# Designing a nanobody against a starter acyltransferase domain

The nanobody covers a mostly helical surface, mixing hydrophobic and charged side chains beside a short strand, on a starter acyltransferase (SAT) domain-containing protein from Peronosporaceae. Every structure and binding outcome here is computed, not measured.

Target sequence: MQAVTNQQTIPCYPPFAIAPGAASKRTGLNVFVISWEDVLAPMSFLATRIGLQPTRSSLEAAKAAYVQDRYLQQALASVEEETIEFLRIAATLGPVFIVTEKSVRYMETTCVAFFPRLAHWLASAVLAMDTTQQFRVRVLAASQKFANILESSAWLARMYQQIVKIAVCEVHGISIANAGALIHAQKLLQYRESGTLGLVSISAAAIHQAASLRAFDVAPYSIPKAVHVPGGDPSSALNLEHFFAQLRTLQGYISSVAAHNSAFSMSL

Starting nanobody: EVQLVESGGGLVQPGRSLTLSCAASGFTISIFYVGWYRQAPGKQRELVAAIFLEWKKYADSVKGRFTISRDNAKNSIYLQMNSLRPEDTALYYCAAIRAFYDIQYWGQGTQVTVSS

Folding the sequences together gives this model.
């Protein structure tokens, strides 16, 4: 398993709340950072099958093609159910962050158009910290387009690091507004000695895989658990069926990943 | 500037009806998951009804008695509550959620009390 090769100063975390319930103070907390593209939604398949691109005209054309294709509607609805089930299972095991370097508008618009039940489920899942024993599911997406891959990679790396900081604060009930460097450091030392933080990253694209390693710079005591998926391959005759099977595999695997006590990297 | 303001609550006899209103300002509700939640004393907050796009959801305990609706022109949502029962007594909150932006807005709540 890869360890981070450089160190960074740990800044203050943004505020967050810990989900209520019997498992809210667990020593084996796992944080799940899950890429949107080709892990939760078959975006490469949609690009190939109905021409979906991050432009207004291609989105409208793709929506029109989708409305006319009942088989595609049924197939995507089946995939959507598996995505919901996977997220639901993950949220019983720890906080979940869905990450994309695409714009939040693009992600929302495509999810609403092609995965409306998932869009609805995410809205209710965001409230878990207030009303259920499940952990909160959050989306972290760019508010703007980036000029180049270097800028988007840097933003994404910062988001992976921010997620780790949020998770540490959540475990210890620390408000970022009240956490000084001394208090934060002391809680991190206490966490190291009494429990472990699992950082589970599930990604398809190399940019997410590379960026997720930057989280270890902020929390070198954490246990990185990287799961790489090949994503949707549009050249395969079973491309959407492969994506469906991949989701089912992730569902069955995620509890074992959470329980595992050492670092690893694997590909499905 | 961002506000959700509930109105229409009050004291009512069992079997009667009430209409709750929630007016939104500072944002457009049509692209939000919007709904009504309630909390009775000593109980957890629970979903009553929600509307997202054309999809509606109701709690089992209110199905057939309550109807949620949205008026995009007035930037408002409504809850028509018919055949009210004492167990419907609660503080009713309007909420607007935009999960992809990690946004949730809540109203202050309006009290509904159903008793003789």
């Amino acid at each position: 398993m890869q360890a981070v090769t450089n160190q960074q100063t740990i800044p203050c975390y943004p505020p967050f709340a810990i989900a209520p319930g019997a498992a809210s103070k667990r020593t084996g907390l796992n944080v799940f950072v899950i890429s949107w593209e080709d892990v939760l939604a078959p975006m490469s398949f949609l690009a190939t099958r109905i021409g979906l691109q991050p432009t207004r005209s291609s989105l409208e054309a793709a929506k029109a093609a989708y409305v006319q294709d009942r088989y595609l509607q049924q197939a995507l609805a089946s995939v959507e159910e598996e995505t919901i089930e996977f997220l639901r299972i993950a949220a019983t095991l720890g906080p979940v962050f869905i990450v994309t370097e695409k714009s939040v508008r693009y992600m929302e618009t495509t999810c609403v158009a092609f995965f409306p039940r998932l869009a609805h489920w995410l809205a209710s899942a965001v409230l878990a910290m207030d009303t259920t024993q499940q952990f909160r599911v959050r989306v972290l997406a760019a508010s703007q387009k980036f000029a180049n891959i270097l800028e988007s990679s840097a933003w994404l790396a910062r988001m992976y690091q921010q997620i780790v900081k949020i998770a540490v604060c959540e475990v210890h009930g620390i408000s970022i507004a009240n956490a000084g460097a001394l208090i934060h450091a002391q809680k991190l030392l206490q966490y190291r000695e009494s429990g472990t933080l699992g950082l589970v990253s599930i990604s398809a694209a190399a940019i997410h895989q590379a960026a997720s390693l930057r989280a270890f710079d902020v929390a070198p005591y954490s246990i990185p658990k990287a799961v790489h998926v090949p994503g949707g391959d549009p050249s395969s005759a079973l491309n959407l069926e492969h994506f469906f099977a991949q989701l089912r595999t992730l569902q069955g695997y995620i509890s074992s990943v959470a329980a595992h006590n050492s670092a690893f990297s694997m590909s499905l | 500037e961002v506000q959700l303001v509930e109105s229409g609550g009050g004291l009512v006899q069992p079997g009667r009806s009430l209409t709750l209103s929630c007016a939104a300002s500072g944002f457009t509700i049509s692209i939000f998951y919007v709904g009504w939640y309630r909390q009775a004393p000593g109980k957890q907050r629970e979903l009553v009804a929600a509307i997202f796009l054309e999809w509606k959801k109701y709690a089992d305990s209110v199905k057939g008695r309550f109807t949620i609706s949205r008026d995009n022109a007035k930037n408002s949502i409504y809850l028509q509550m018919n055949s009210l029962r004492p167990e419907d007594t609660a503080l009713y909150y309007c909420a607007a959620i935009r999960a992809f932006y990690d946004i949730q807005y809540w109203g202050q709540g309006t009290q509904v009390t159903v008793s003789s």

Numbering runs sequentially along each chain, not by an antibody scheme. Each mutant is made from and compared with the reference, the best design so far.

## 1. F52S/I97M/F100Y

In the binder's CDR2 loop, Phe52 rests on target Ala119 and His120. In CDR3, Ile97 meets target Ala123 and Leu127, while Phe100 nestles among target Met107, Glu108, Cys111, Ala119, Leu122 and Val139. Which direction does predicted binding move with F52S/I97M/F100Y?

Result: Sharply downward, so the reference stays. No reliable pose emerges. Serine removes a ring and tyrosine adds a hydroxyl in largely nonpolar surroundings, either of which could hurt.

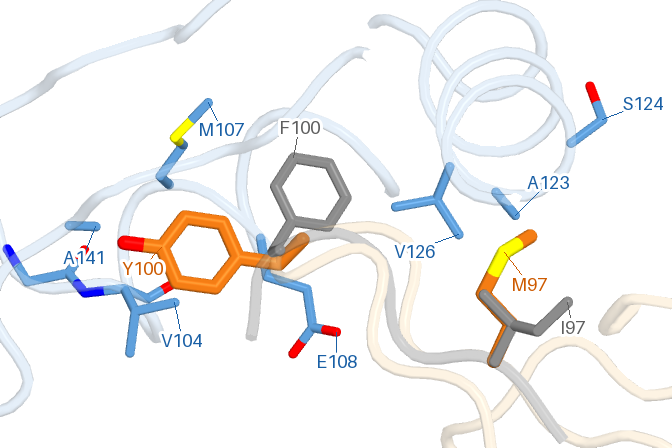
F100Y and I97M, overlaid on the reference pose, with old side chains gray, new ones orange, and target residues including Met107, Glu108 and Ala123 blue. Each close-up shows one of several predicted models, with close polar atoms joined by dashes; the text goes by what most predictions agree on, which may be fewer bonds.

## 2. Y101F/D102G

In CDR3, Tyr101 lies against target Val104 and Glu108, and Asp102 grazes target Val126, Arg138 and Val139. Would Y101F/D102G be expected to lose grip?

Result: Yes, its modelled grip loosens greatly, and it is dropped. Phe101 keeps both contacts and adds target Val139, Leu140 and Ala141, while Gly102 only brushes Val126. The pose shifts, making some contacts but separating binder Tyr33, Tyr37 and Ile97 from target His120, Leu127 and Ala123, respectively. Glycine may leave the loop too flexible.

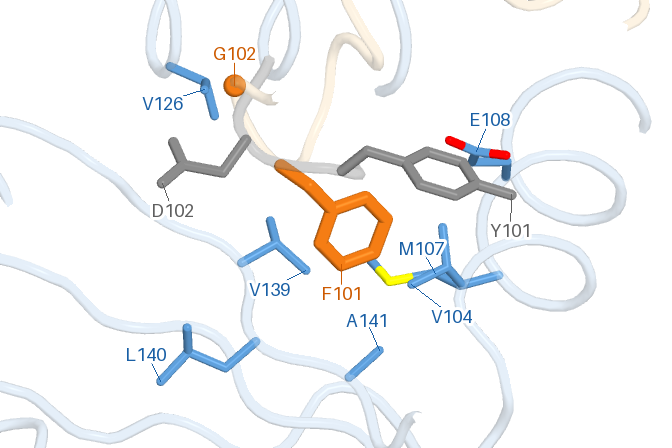
Y101F and D102G near target Val104, Glu108, Val126 and Val139.

## 3. L53I/R98S

CDR2's Leu53 touches target Val112, and CDR3's Arg98 lies against target Glu108, forming a salt bridge. What is the predicted effect of L53I/R98S on binding?

Result: Negative, and strongly so. The reference stands. The mutant cannot be placed reliably, possibly because short, neutral serine cannot replace arginine's charge pairing.

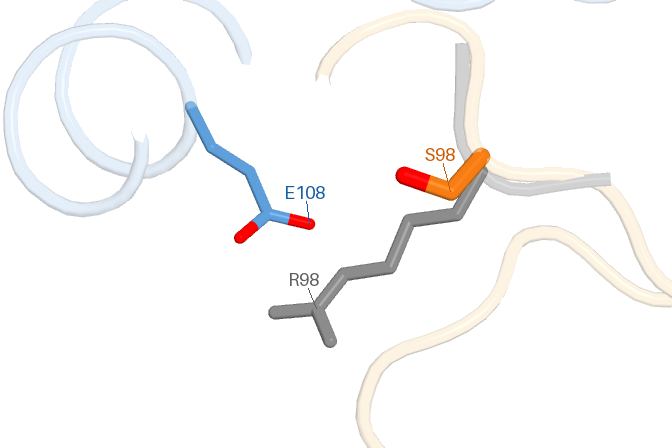
R98S beside target Glu108.

## 4. W55Y/R98P

CDR2's Trp55 leans on target His120, while binder Arg98 pairs with target Glu108. Which way does computed binding move with W55Y/R98P?

Result: Far downward, and neither mutation is kept. There is no dependable pose to inspect, but proline removes the charge and constrains the backbone, which may distort CDR3.

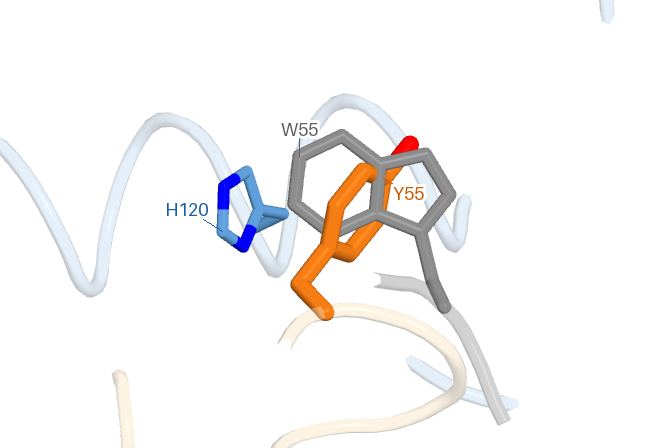
W55Y beside target His120.

## 5. I97L/F100H

Binder Ile97 contacts target Ala123 and Leu127, and binder Phe100 occupies the patch around target Met107 and Leu122. Would I97L/F100H lose its hold in the model?

Result: Yes, its predicted hold is much weaker, so the reference remains. No clear pose forms. The more polar histidine probably suits this greasy patch poorly, though leucine's different branching may also matter.

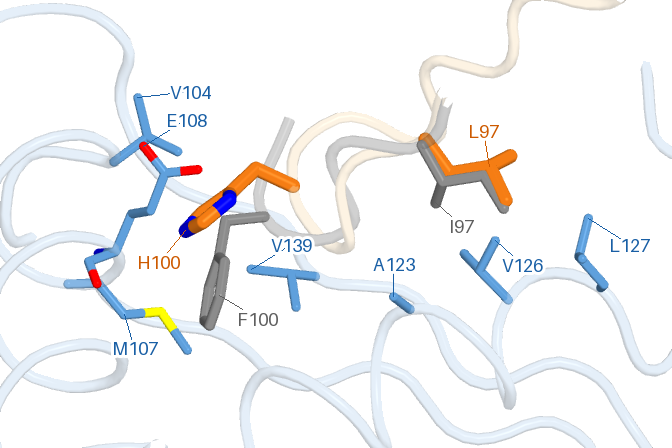
F100H and I97L, overlaid on the reference pose, near target Met107, Ala123, Leu127 and Val139.

## 6. Y101M/D102M

Binder Tyr101 covers target Val104 and Glu108, while binder Asp102 skims target Val126 and the strand. What is the expected effect of Y101M/D102M on binding?

Result: Strongly negative, and the pair is discarded. Met101 retains only target Val104, and Met102 finds no lasting partner. Flexible methionine may cover this surface less well than a ring, although the earlier mutant carrying Phe101 also fares badly.

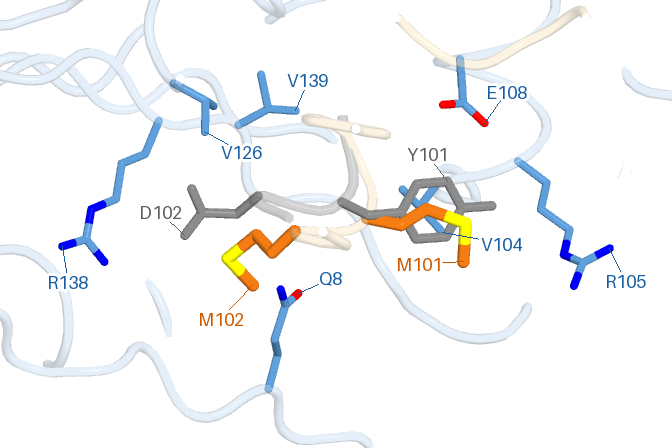
D102M and Y101M near target Val104, Glu108, Arg138 and Val139.

## 7. W55V/R98H

Binder Trp55 and Arg98 engage target His120 and Glu108, respectively. Which direction does modelled binding take with W55V/R98H?

Result: Steeply downward, leaving the reference unchanged. The pose is too uncertain to read. Valine offers less surface than tryptophan, and mostly neutral histidine is a weak partner for glutamate, so both contacts may suffer.

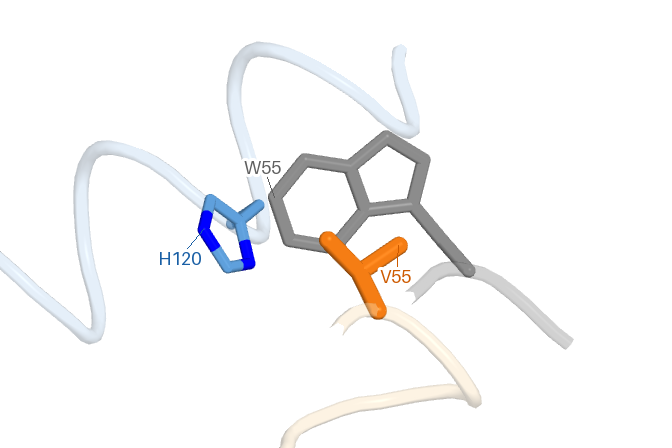
W55V beside target His120.

## 8. F52Y/W55F/I97V

Binder Phe52 touches target Ala119 and His120, binder Trp55 shares that histidine, and binder Ile97 meets target Ala123 and Leu127. Would F52Y/W55F/I97V be predicted to lose grip?

Result: No, its computed grip tightens, and it becomes the reference. Tyr52 keeps both contacts, Phe55 adds target Pro116 and Arg117, and Val97 adds target Val126. Binder Tyr33 also gains target Ser124 and Leu127. Smaller side chains of similar character at 55 and 97 may let the surfaces settle together, but no single mutation can take the credit.

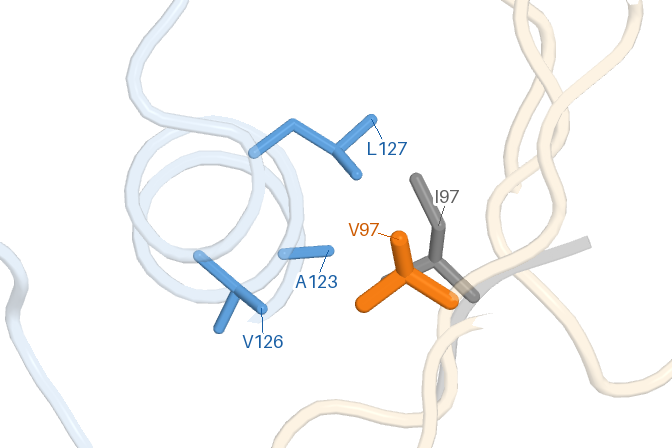
I97V beside target Ala123, Val126 and Leu127.

## 9. E54Q/D102N

CDR2's Glu54 has no stable target contact, while binder Asp102 now forms a salt bridge with target Arg136. What is the modelled effect of E54Q/D102N on binding?

Result: Positive. Both mutations join the reference. Gln54 still lacks a partner, while Asn102 trades the salt bridge for a hydrogen bond to the backbone of target Val139. The amide may fasten CDR3 to the strand, though removing two negative charges could also help.

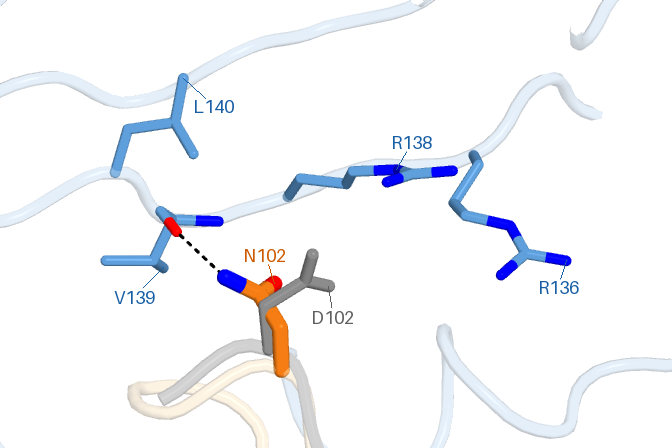
D102N near target Arg136, Arg138, Val139 and Leu140.

## 10. F55V/R98K

Binder Phe55 spans target Pro116, Arg117 and His120, and binder Arg98 lies against its charge partner, target Glu108. Which way does predicted binding move with F55V/R98K?

Result: Far downward, so the reference holds. Val55 reaches only target His120. Lys98 preserves the salt bridge, but neither it nor binder Tyr101 packs against target Glu108 any longer. Lost packing is a plausible cause.

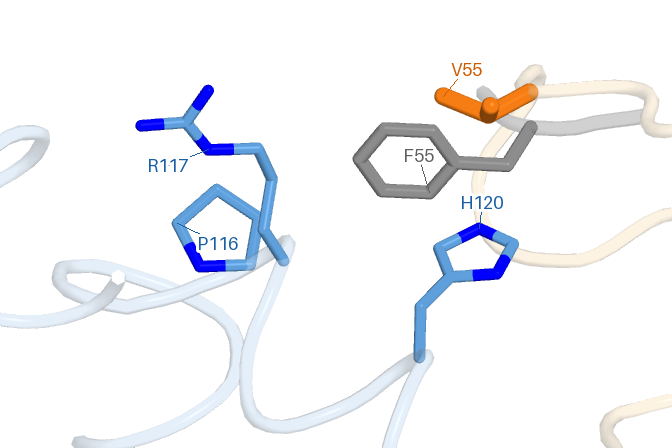
F55V beside target Pro116, Arg117 and His120.

## 11. Y33I/R98N

CDR1's Tyr33 stretches across target His120, Ala123, Ser124 and Leu127, while binder Arg98 bridges to target Glu108. Would Y33I/R98N be expected to lose its hold?

Result: Yes, its predicted hold weakens greatly, and it is set aside. Ile33 misses target His120, and Asn98 replaces the salt bridge with a hydrogen bond. In the shifted pose, binder Tyr37 hydrogen-bonds to target Leu127's backbone, but binder Val97 and Trp106 lose target Ala123 and Leu127, respectively. The shorter side chains may seat the binder less well.

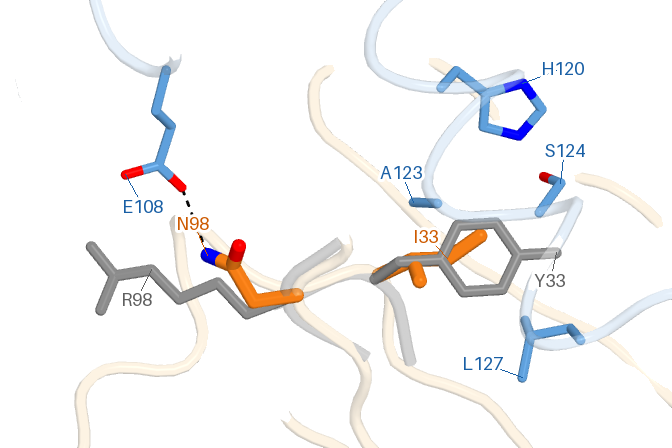
Y33I and R98N near target Glu108, His120, Ala123 and Leu127.

## 12. K57D/Q104L

CDR2's Lys57 has no persistent contact in this reference, and CDR3's Gln104 only brushes target Val126 and Leu127. What is the computed effect of K57D/Q104L on binding?

Result: Positive. This mutant becomes the reference. Asp57 hydrogen-bonds to target His120, and binder Leu104 settles against target Leu127. A carboxylate can accept histidine's hydrogen bond, and two leucines bury nonpolar surface together, so either or both may contribute.

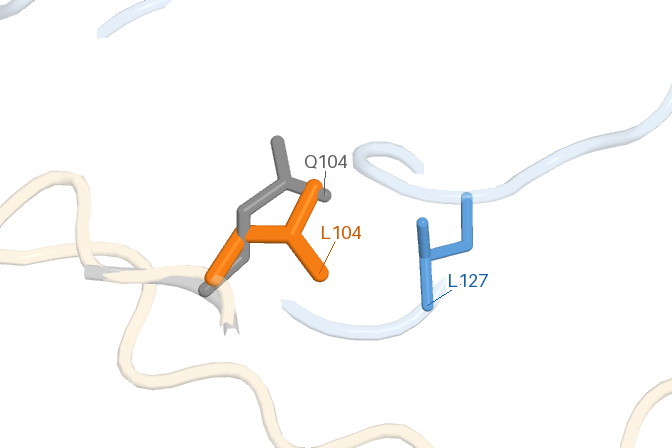
Q104L beside target Leu127, with the earlier binder overlaid on the mutant's pose.

## 13. Y33P/R98N

Binder Tyr33 now rests on target His120, Ala123 and Ser124, and binder Arg98 keeps its salt bridge to target Glu108. Which direction does expected binding move with Y33P/R98N?

Result: Sharply downward, and neither mutation carries forward. Pro33 retains only target Ala123, and Asn98 hydrogen-bonds to target Glu108. The binder shifts: its Leu47 and Tyr52 gain contacts, but its Val97 and Ala99 leave target Ala123. Losing both ring and charge probably outweighs the gains.

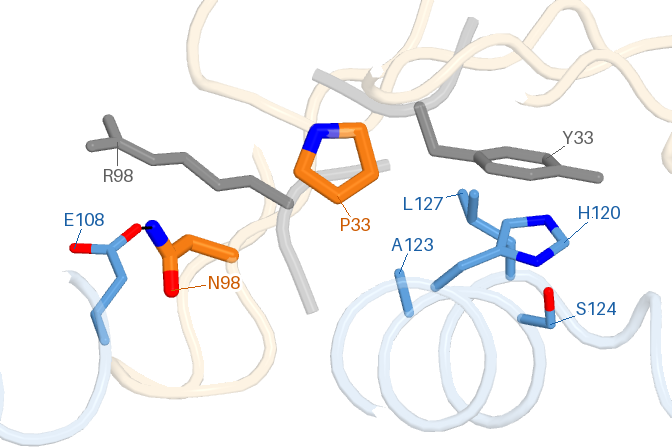
Y33P and R98N near target Glu108, His120, Ala123 and Ser124.

## 14. R98K/F100S

Binder Arg98 pairs with target Glu108, while binder Phe100 sits among target Met107, Glu108, Cys111, Ala119, Leu122 and Val139. Would R98K/F100S lose grip in the model?

Result: Yes, its predicted grip loosens drastically, so the reference stays. Lys98 keeps the salt bridge and adds packing against target Glu108, but Ser100 touches only that glutamate, and binder Val97 loses target Ala123. Vacating the hydrophobic patch is the likeliest explanation.

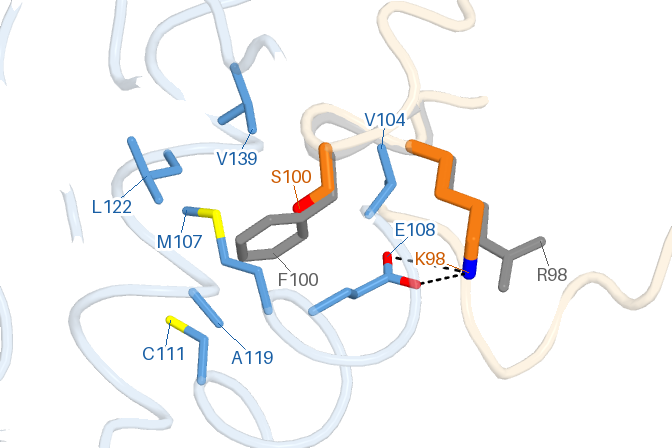
F100S and R98K near target Met107, Glu108, Cys111 and Leu122.

## 15. Y52F/A99V

Binder Tyr52 contacts target Ala119 and His120, and CDR3's Ala99 tucks against target Leu122 and Ala123. What is the predicted effect of Y52F/A99V on binding?

Result: Neutral. The mutant fares about the same, and the reference is retained. Phe52 keeps the same partners, suggesting the hydroxyl is dispensable. Val99 adds target Val126, a contact that brings no evident net benefit.

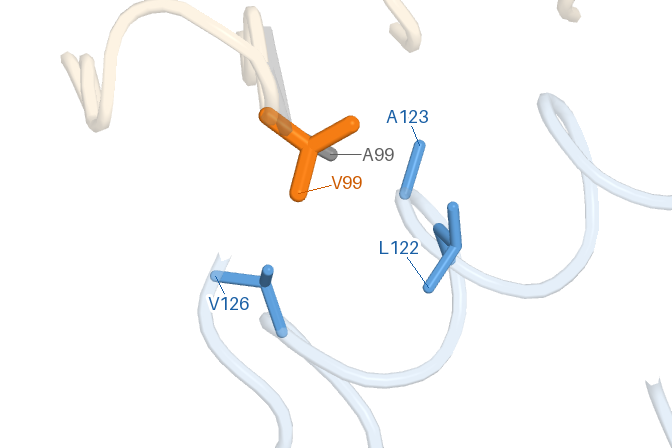
A99V beside target Leu122, Ala123 and Val126.

## What the predictions favor

The best design is mutant 12, which carries F52Y/E54Q/W55F/K57D/I97V/D102N/Q104L. It is predicted to bind far better than the starting nanobody, with a confidently modelled interface.

Final nanobody: EVQLVESGGGLVQPGRSLTLSCAASGFTISIFYVGWYRQAPGKQRELVAAIYLQFKDYADSVKGRFTISRDNAKNSIYLQMNSLRPEDTALYYCAAVRAFYNILYWGQGTQVTVSS

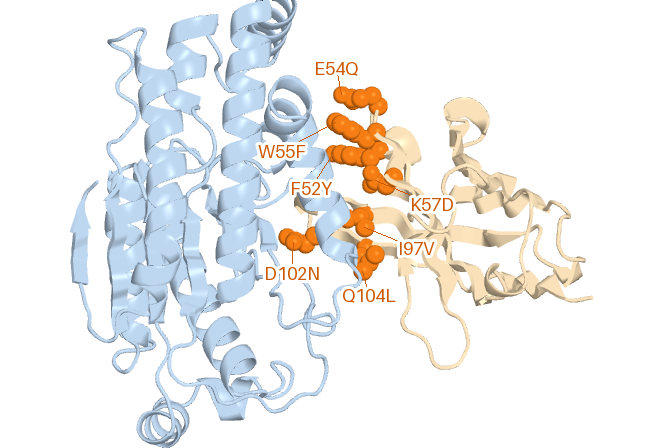
The final complex, with the target pale blue, the binder pale orange and side chains that differ from the start as orange spheres.

Because mutations always come in groups, preferences at single positions are inferences. The predictions favor binder Phe100 in the patch around target Met107 and Leu122, flanked by Arg98 pairing with target Glu108, Tyr101 on target Val104, and Asn102 bonding to the target strand's backbone.

Around target His120, they favor aromatic rings at binder positions 33, 52 and 55, plus a hydrogen-bond acceptor at 57. Target Ala123, Val126 and Leu127 suit a hydrophobic cover of binder Val97, Ala99 or Val99, Leu104, and framework Tyr37 and Trp106.

The predictions disfavor combinations that strip the rings from binder positions 33, 52, 55 or 101, make 100 more polar, put glycine or methionine at 102, or replace Arg98.